Researcher: The target is a PepSY domain-containing protein from the Bacillus cereus group: MELSKKQLLSRLNKKVNKLFSKKEQEVIQWTDDKEDKVSYSWNFQFEGLNHFLAINKRTGSITHGSYGASK

The starting binder is a nanobody: EVQVVESGGGLVQPGGSLRLSCAASGFPPSDVISTIGWYRQAPGNQHERVAIILRIDLASYPDSVKGRFTISRDNAKNTGYLQMNSLKSEDTAVYYCATKLFTDSGGEYEYWGQGTQVTVSS

Modelled complex:
């Protein structure tokens, strides 16, 4: 299943709203996005950590993780 | 061969505005520009990212330029833009554009331009 730009943004916004308050969202620093055959992912920095959100393009499920100190 | 060319720099008074352009060319139509970022470097300093825009048009800015700089892109022209308003002497630097390209085979490549000088001086 191919997701359009609008569909990707809509699903991202839903997940971000679930994970972060509006105040927290104002300080999210987007750093990159990537796409491969099975997923689309977004990288960002928040509160000194690196974060990612990845959507499975077949199922529409989004995974969130964080790692390492950001610079 | 892929080229990234910045333009729009110059000399401007404090409080003035400039619009920088970042044109990418020399790649086949199957390649896609994903991320466009603007960076700056003043003498004796490290590169500082001042704006980034993702494929889906999400943008982020550091506090030093937030509210004054706006990044945008025109995918039909393979061009990114940085609108710089309310310029300060601290914004004086060489500004570089970096573009990330995805190939049809899954390759990912980042290309940098040569830089354009922005000087804010009275």
């Amino acid at each position: 299943m191919e997701l359009s730009k609008k569909q990707l943004l809509s699903r991202l916004n839903k997940k971000v709203n679930k994970l972060f308050s509006k105040k927290e969202q104002e300080v999210i620093q987007w750093t990159d996005d990537k796409e491969d055959k099975v997923s689309y992912s977004w990288n960002f920095q928040f509160e000194g950590l690196n974060h990612f959100l990845a959507i499975n393009k077949r199922t529409g499920s989004i995974t969130h993780g964080s790692y390492g100190a950001s610079k | 061969e892929v080229q990234v060319v910045e333009s729009g720099g110059g000399l401007v008074q404090p409080g003035g505005s400039l619009r920088l352009s970042c044109a990418a060319s020399g790649f086949p139509p199957s390649d896609v520009i994903s991320t466009i970022g603007w960076y700056r470097q003043a003498p004796g300093n490290q590169h500082e990212r001042v704006a980034i825009i993702l494929r889906i048009d999400l943008a982020s800015y550091p506090d030093s330029v937030k509210g004054r700089f706006t990044i945008s892109r025109d995918n039909a022209k393979n061009t990114g833009y940085l609108q710089m308003n309310s310029l300060k002497s601290e914004d004086t630097a060489v500004y570089y554009c970096a573009t990330k390209l995805f190939t049809d085979s899954g390759g990912e490549y980042e290309y940098w331009g040569q830089g354009t000088q922005v000087t804010v001086s009275s």

Where do they meet?

Modeller: Every structure and outcome here is a prediction, and none rests on a measurement. Numbering runs sequentially along each chain, without an antibody scheme.

The site spans target helix and strand surfaces. In the binder's CDR2 loop, Ile52, Leu54, Ile56 and Leu58 cover a patch including target Leu9, Trp30, Thr31 and Trp42, while binder Ser60 hydrogen-bonds to the Trp30 backbone. Binder Arg55, Asp57, Lys100 and Glu108 form salt bridges with target Glu35, Lys5, Asp32 and Lys34, respectively. Each candidate is compared with the template, the best design so far.

Researcher: What does the swap D104G do in CDR3?

Modeller: Predicted affinity rises, and this becomes the template. Neither aspartate nor glycine holds a steady target contact here. Elsewhere, binder Leu54 gains packing against target Trp42, binder Phe102 meets target Glu35, and binder Lys100 bonds to the target's Asp33 backbone. Glycine's flexibility may help its neighbours settle.

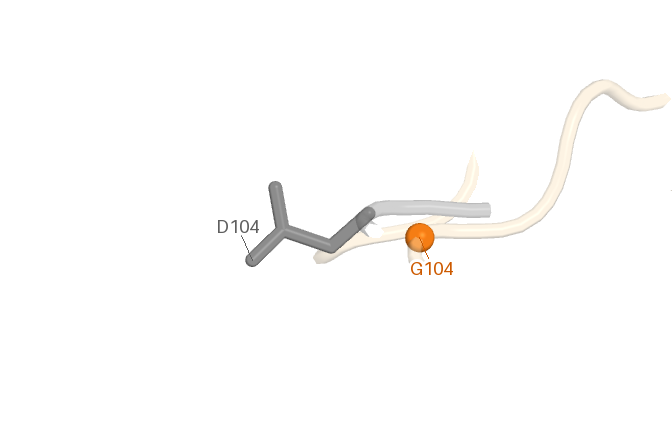
D104G, with no target residue near enough to draw; close-ups show old side chains in gray, new ones in orange and target residues in blue. These views use one predicted model apiece and draw its polar contacts as dashes; the text follows the consensus of the predictions, so the two can differ.

Researcher: And I52F, in CDR2?

Modeller: It scores far below the template. Ile52 rests against target Thr31, whereas the phenylalanine candidate has no reliable pose. The ring may be too bulky, but there are no trustworthy contacts to confirm that.

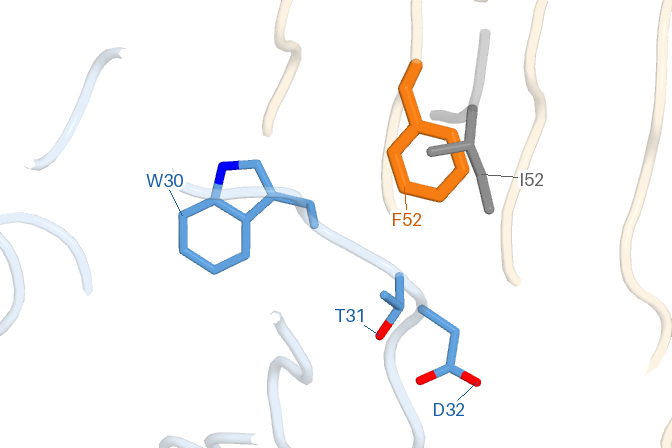
I52F beside target Trp30, Thr31 and Asp32.

Researcher: What about I56L, further along that loop?

Modeller: Predicted affinity is lower. Isoleucine touches target Lys5, Leu9 and Trp42; leucine keeps these and adds Leu8 and Leu12. Despite further gains nearby, binder Ile52 leaves target Thr31, and binder Glu108 loses its salt bridge to target Lys34. Those losses may outweigh the wider reach.

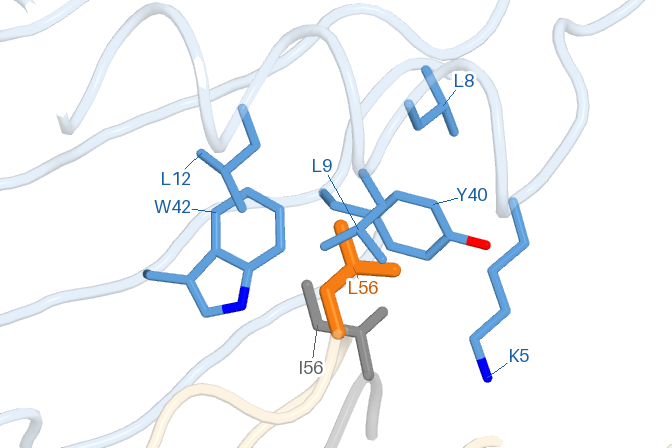
I56L among target Lys5, Leu8, Leu9, Leu12 and Trp42.

Researcher: How does R55I fare, next door?

Modeller: It comes out behind in the prediction. Arg55 pairs with target Glu35, lies against Tyr40 and bonds through its backbone to Asp33. Isoleucine instead touches target Leu9 in a shifted pose, which brings CDR1 to target Lys5 but costs several CDR2 contacts. The new packing apparently does not repay what is lost.

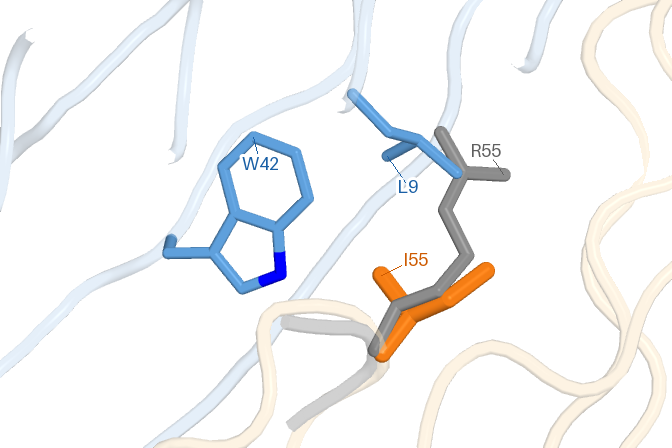
R55I near target Leu9 and Trp42, with the old binder laid onto the new pose.

Researcher: What happens with I56F?

Modeller: Predicted affinity rises sharply, and the swap joins D104G in the template. Phenylalanine gives up target Lys5, keeps Leu9 and Trp42, and adds Leu8, Leu12 and Tyr40. Binder Arg49 and Ile52 also gain contacts with target Trp30. Since leucine reaches most of the same residues without benefit, the broad aromatic ring probably fits this hydrophobic patch better than either aliphatic chain.

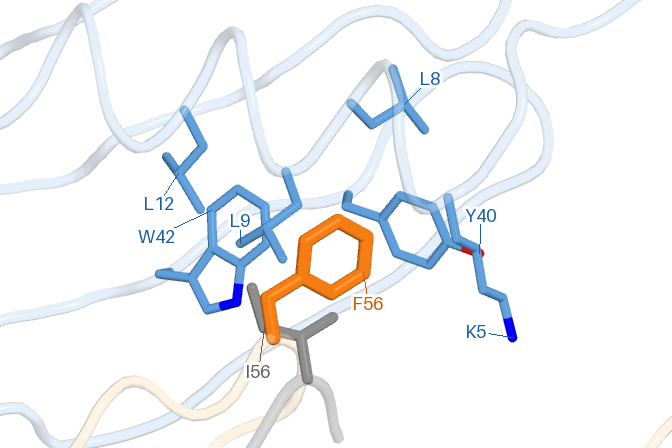
I56F among target Leu8, Leu9, Leu12, Tyr40 and Trp42.

Researcher: And K100R, in CDR3?

Modeller: The prediction is about level, so lysine stays. Lys100 forms a salt bridge with target Asp32 but sits near the positive target Lys34. Arginine only grazes Asp32. Losing an attraction along with some repulsion may balance out.

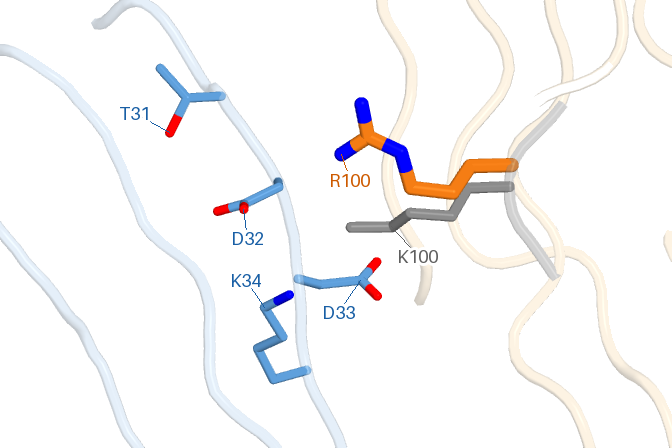
K100R beside target Asp32, Asp33 and Lys34.

Researcher: What does L58V do in CDR2?

Modeller: It is strongly disfavored by the calculation. Leu58 spans target Leu12, Trp30 and Trp42, while the shorter valine reaches only Trp30. Binder Phe56 also loses target Leu12. Leucine's length seems necessary to complete this hydrophobic cluster, and new hydrogen bonds elsewhere do not compensate.

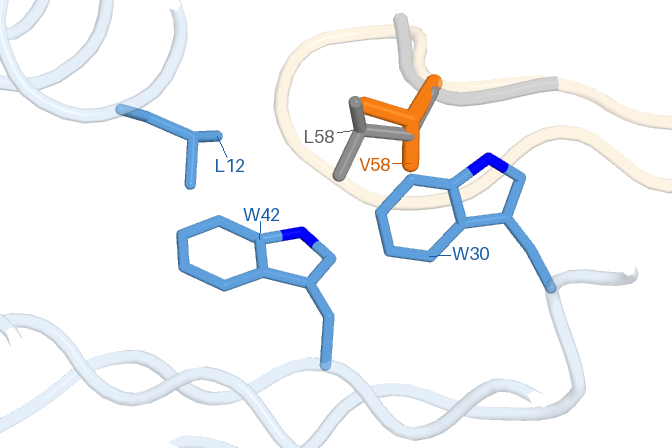
L58V with target Leu12, Trp30 and Trp42.

Researcher: How about S60N, near the end of CDR2?

Modeller: Predicted affinity falls steeply. Both side chains lie against target Gln29 and hydrogen-bond to the Trp30 backbone. The losses are elsewhere: binder Ile52 leaves target Trp30, and binder Phe56 and Leu58 leave target Leu12. Accommodating the larger asparagine may loosen the loop's packing.

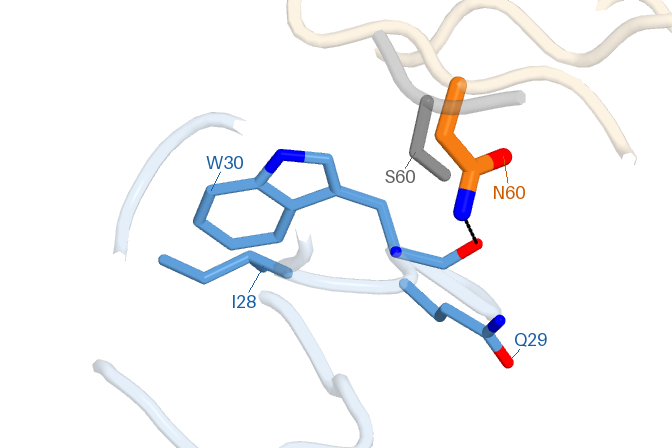
S60N beside target Ile28, Gln29 and Trp30.

Researcher: What if G104D restores the original aspartate?

Modeller: Predicted affinity hardly moves, and glycine stays. Neither residue has a lasting target contact. Glycine's earlier advantage does not show in this template, and the contacts do not say why.

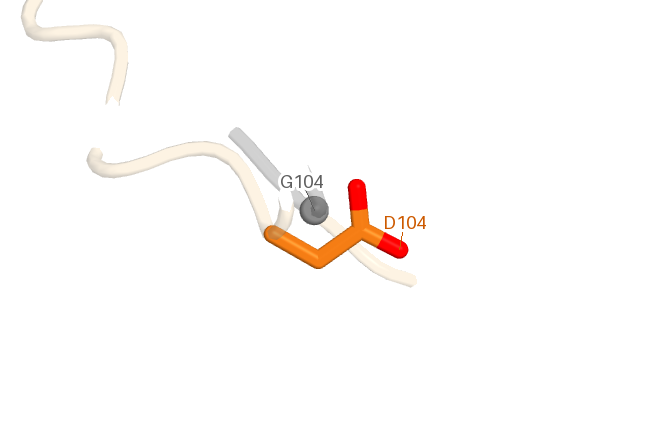
G104D, with no target residue close enough to draw.

Researcher: And F102M, in the same loop?

Modeller: It scores about even with the template, which keeps Phe102. The ring lies along target Asp33, Lys34 and Glu35, and methionine retains the latter two. A flexible nonpolar chain seems to cover this stretch about as well.

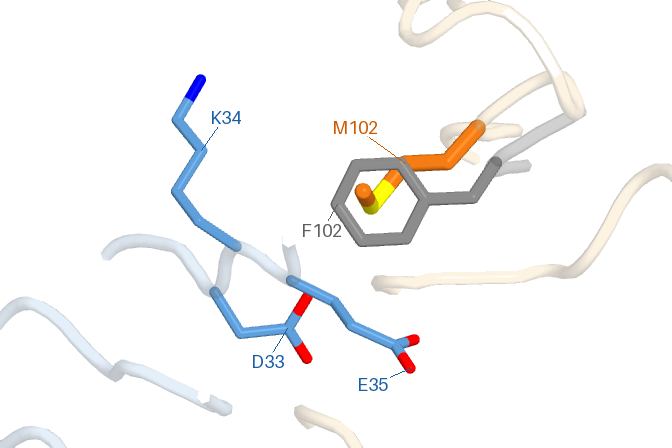
F102M alongside target Asp33, Lys34 and Glu35.

Researcher: Back in CDR2, what does R55Y do?

Modeller: This candidate comes out ahead in the prediction and becomes the template. Arginine's salt bridges to target Asp33 and Glu35 disappear, and the pose shifts, setting tyrosine against Lys6 and Leu9 on the target helix. In CDR1, Ser30 and Val32 engage target Lys5, and binder Thr35 bonds to target Asp33, though binder Leu54 and Phe56 shed some contacts. Isoleucine also moves toward the helix, so tyrosine's advantage may be its larger surface. However, only the tyrosine candidate has binder Phe56 alongside.

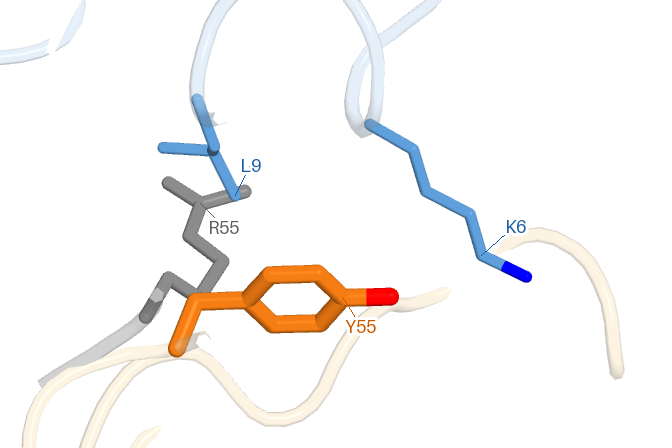
R55Y near target Lys6 and Leu9, with the old binder laid onto the new pose.

Researcher: How does G104D fare in this pose?

Modeller: The calculation has no real preference, so glycine remains. The Gly104 backbone now bonds to target Glu35 and Lys57. Aspartate replaces those bonds with a salt bridge to target Lys5, while binder Ser105 loses its bond to target Glu35. It looks like an even trade.

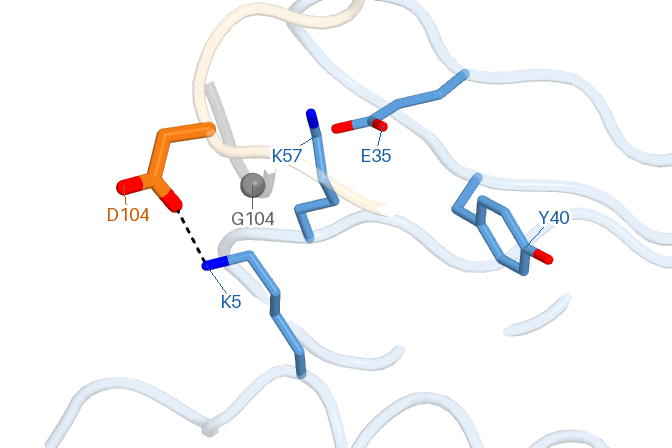
G104D with target Lys5, Glu35, Tyr40 and Lys57.

Researcher: And T103E, beside it?

Modeller: Predicted affinity is essentially unchanged, and threonine stays. Its backbone bonds to target Lys5 and Glu35. Glutamate keeps only the Glu35 bond and puts a negative charge near that acid, while binder Glu108 loses a hydrogen bond. The contacts do not explain why this is tolerated.

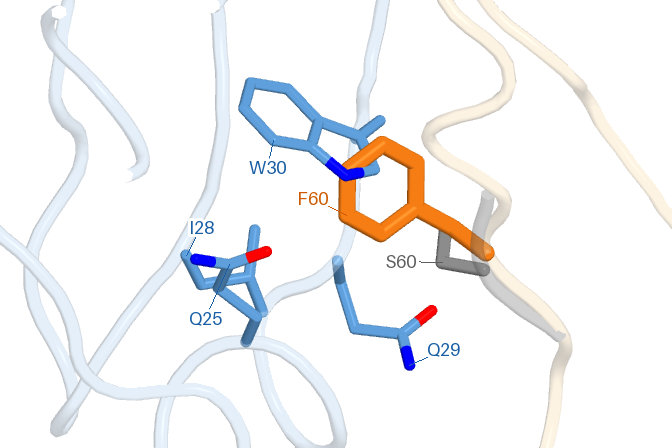
T103E near target Lys5 and Glu35.

Researcher: What about S60F, in CDR2?

Modeller: It comes out far behind in the prediction. Serine fits against target Gln29 and Trp30 and bonds to the latter's backbone. With phenylalanine, the binder cannot be placed with confidence. Together with the asparagine result, this suggests there is room for only a small side chain.

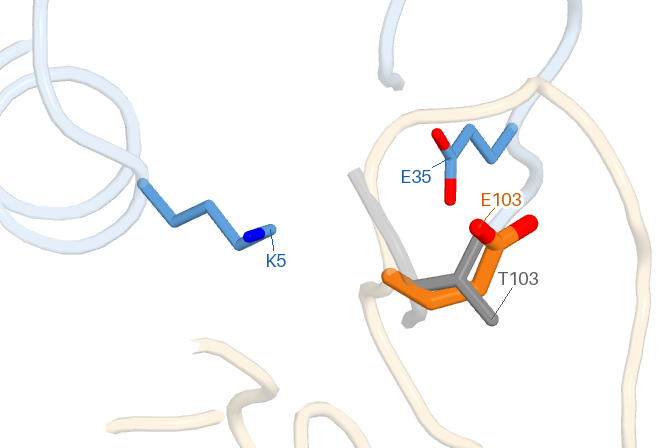
S60F near target Gln25, Ile28, Gln29 and Trp30, with the variant laid onto the earlier pose.

Researcher: What happens when F56I brings back isoleucine?

Modeller: Predicted affinity falls, so Phe56 stays. In this pose the ring lies on target Leu9, Ser10 and Asn13. Isoleucine keeps the two polar partners but loses Leu9, while binder Leu58 picks up target Asn13. The lost hydrophobic contact is a plausible cause.

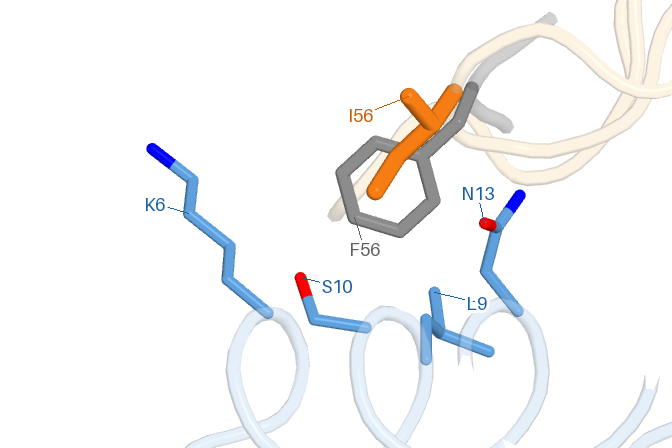
F56I against target Leu9, Ser10 and Asn13.

Researcher: And G106Y, in CDR3?

Modeller: It roughly ties with the template in the prediction and is not kept. Glycine's backbone bonds to target Glu35, whereas tyrosine rests on target Asp36 and Lys37. Binder Gly104 and Glu108 also lose hydrogen bonds, so the added packing may merely offset the lost polar contacts.

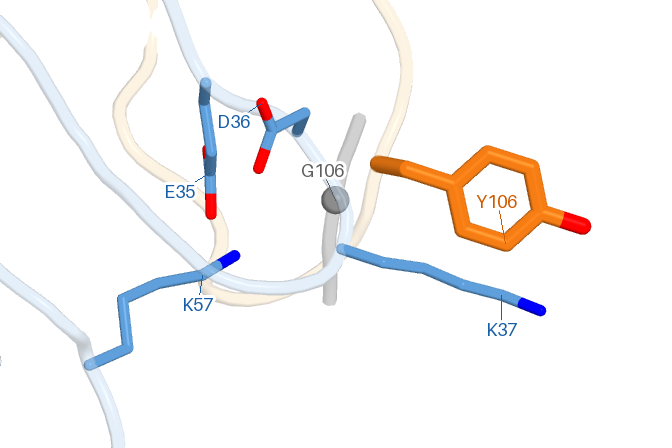
G106Y with target Glu35, Asp36, Lys37 and Lys57.

Researcher: Which design is best overall?

Modeller: R55Y+I56F+D104G, whose predicted affinity is far higher than the starting binder's and whose interface is modelled with confidence: EVQVVESGGGLVQPGGSLRLSCAASGFPPSDVISTIGWYRQAPGNQHERVAIILYFDLASYPDSVKGRFTISRDNAKNTGYLQMNSLKSEDTAVYYCATKLFTGSGGEYEYWGQGTQVTVSS

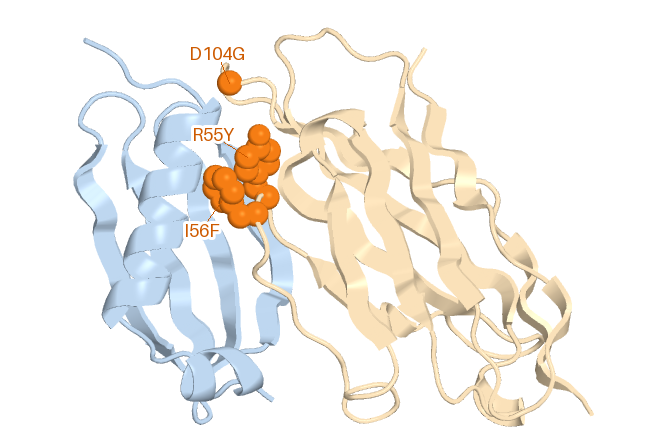
The whole final complex, with the target pale blue, the binder pale orange and R55Y+I56F+D104G as orange spheres.

Researcher: What does this target want from a binder?

Modeller: The predictions favor a hydrophobic CDR2 with closely matched shapes. Aromatic rings at binder positions 55 and 56 cover the target helix around Leu9. Binder Leu54 and Leu58 meet target Trp30 and Trp42, with binder Ile52 also against Trp30 and the small Ser60 bonding to its backbone.

Polar contacts surround that core. Binder Ser34, Thr35 and Lys100 engage target Asp33, and the CDR3 backbone from 103 to 106 bonds to target Glu35. CDR3 tolerates varied side chains, and glycine at 104 shows an advantage only in the starting context.

The calculation disfavors a bulky ring at binder position 52, larger residues at 60, shortening Leu58, and the branched aliphatic chains tried at 55 and 56. An extra contact or salt bridge does not by itself raise predicted affinity, so each swap is best judged together with what it displaces.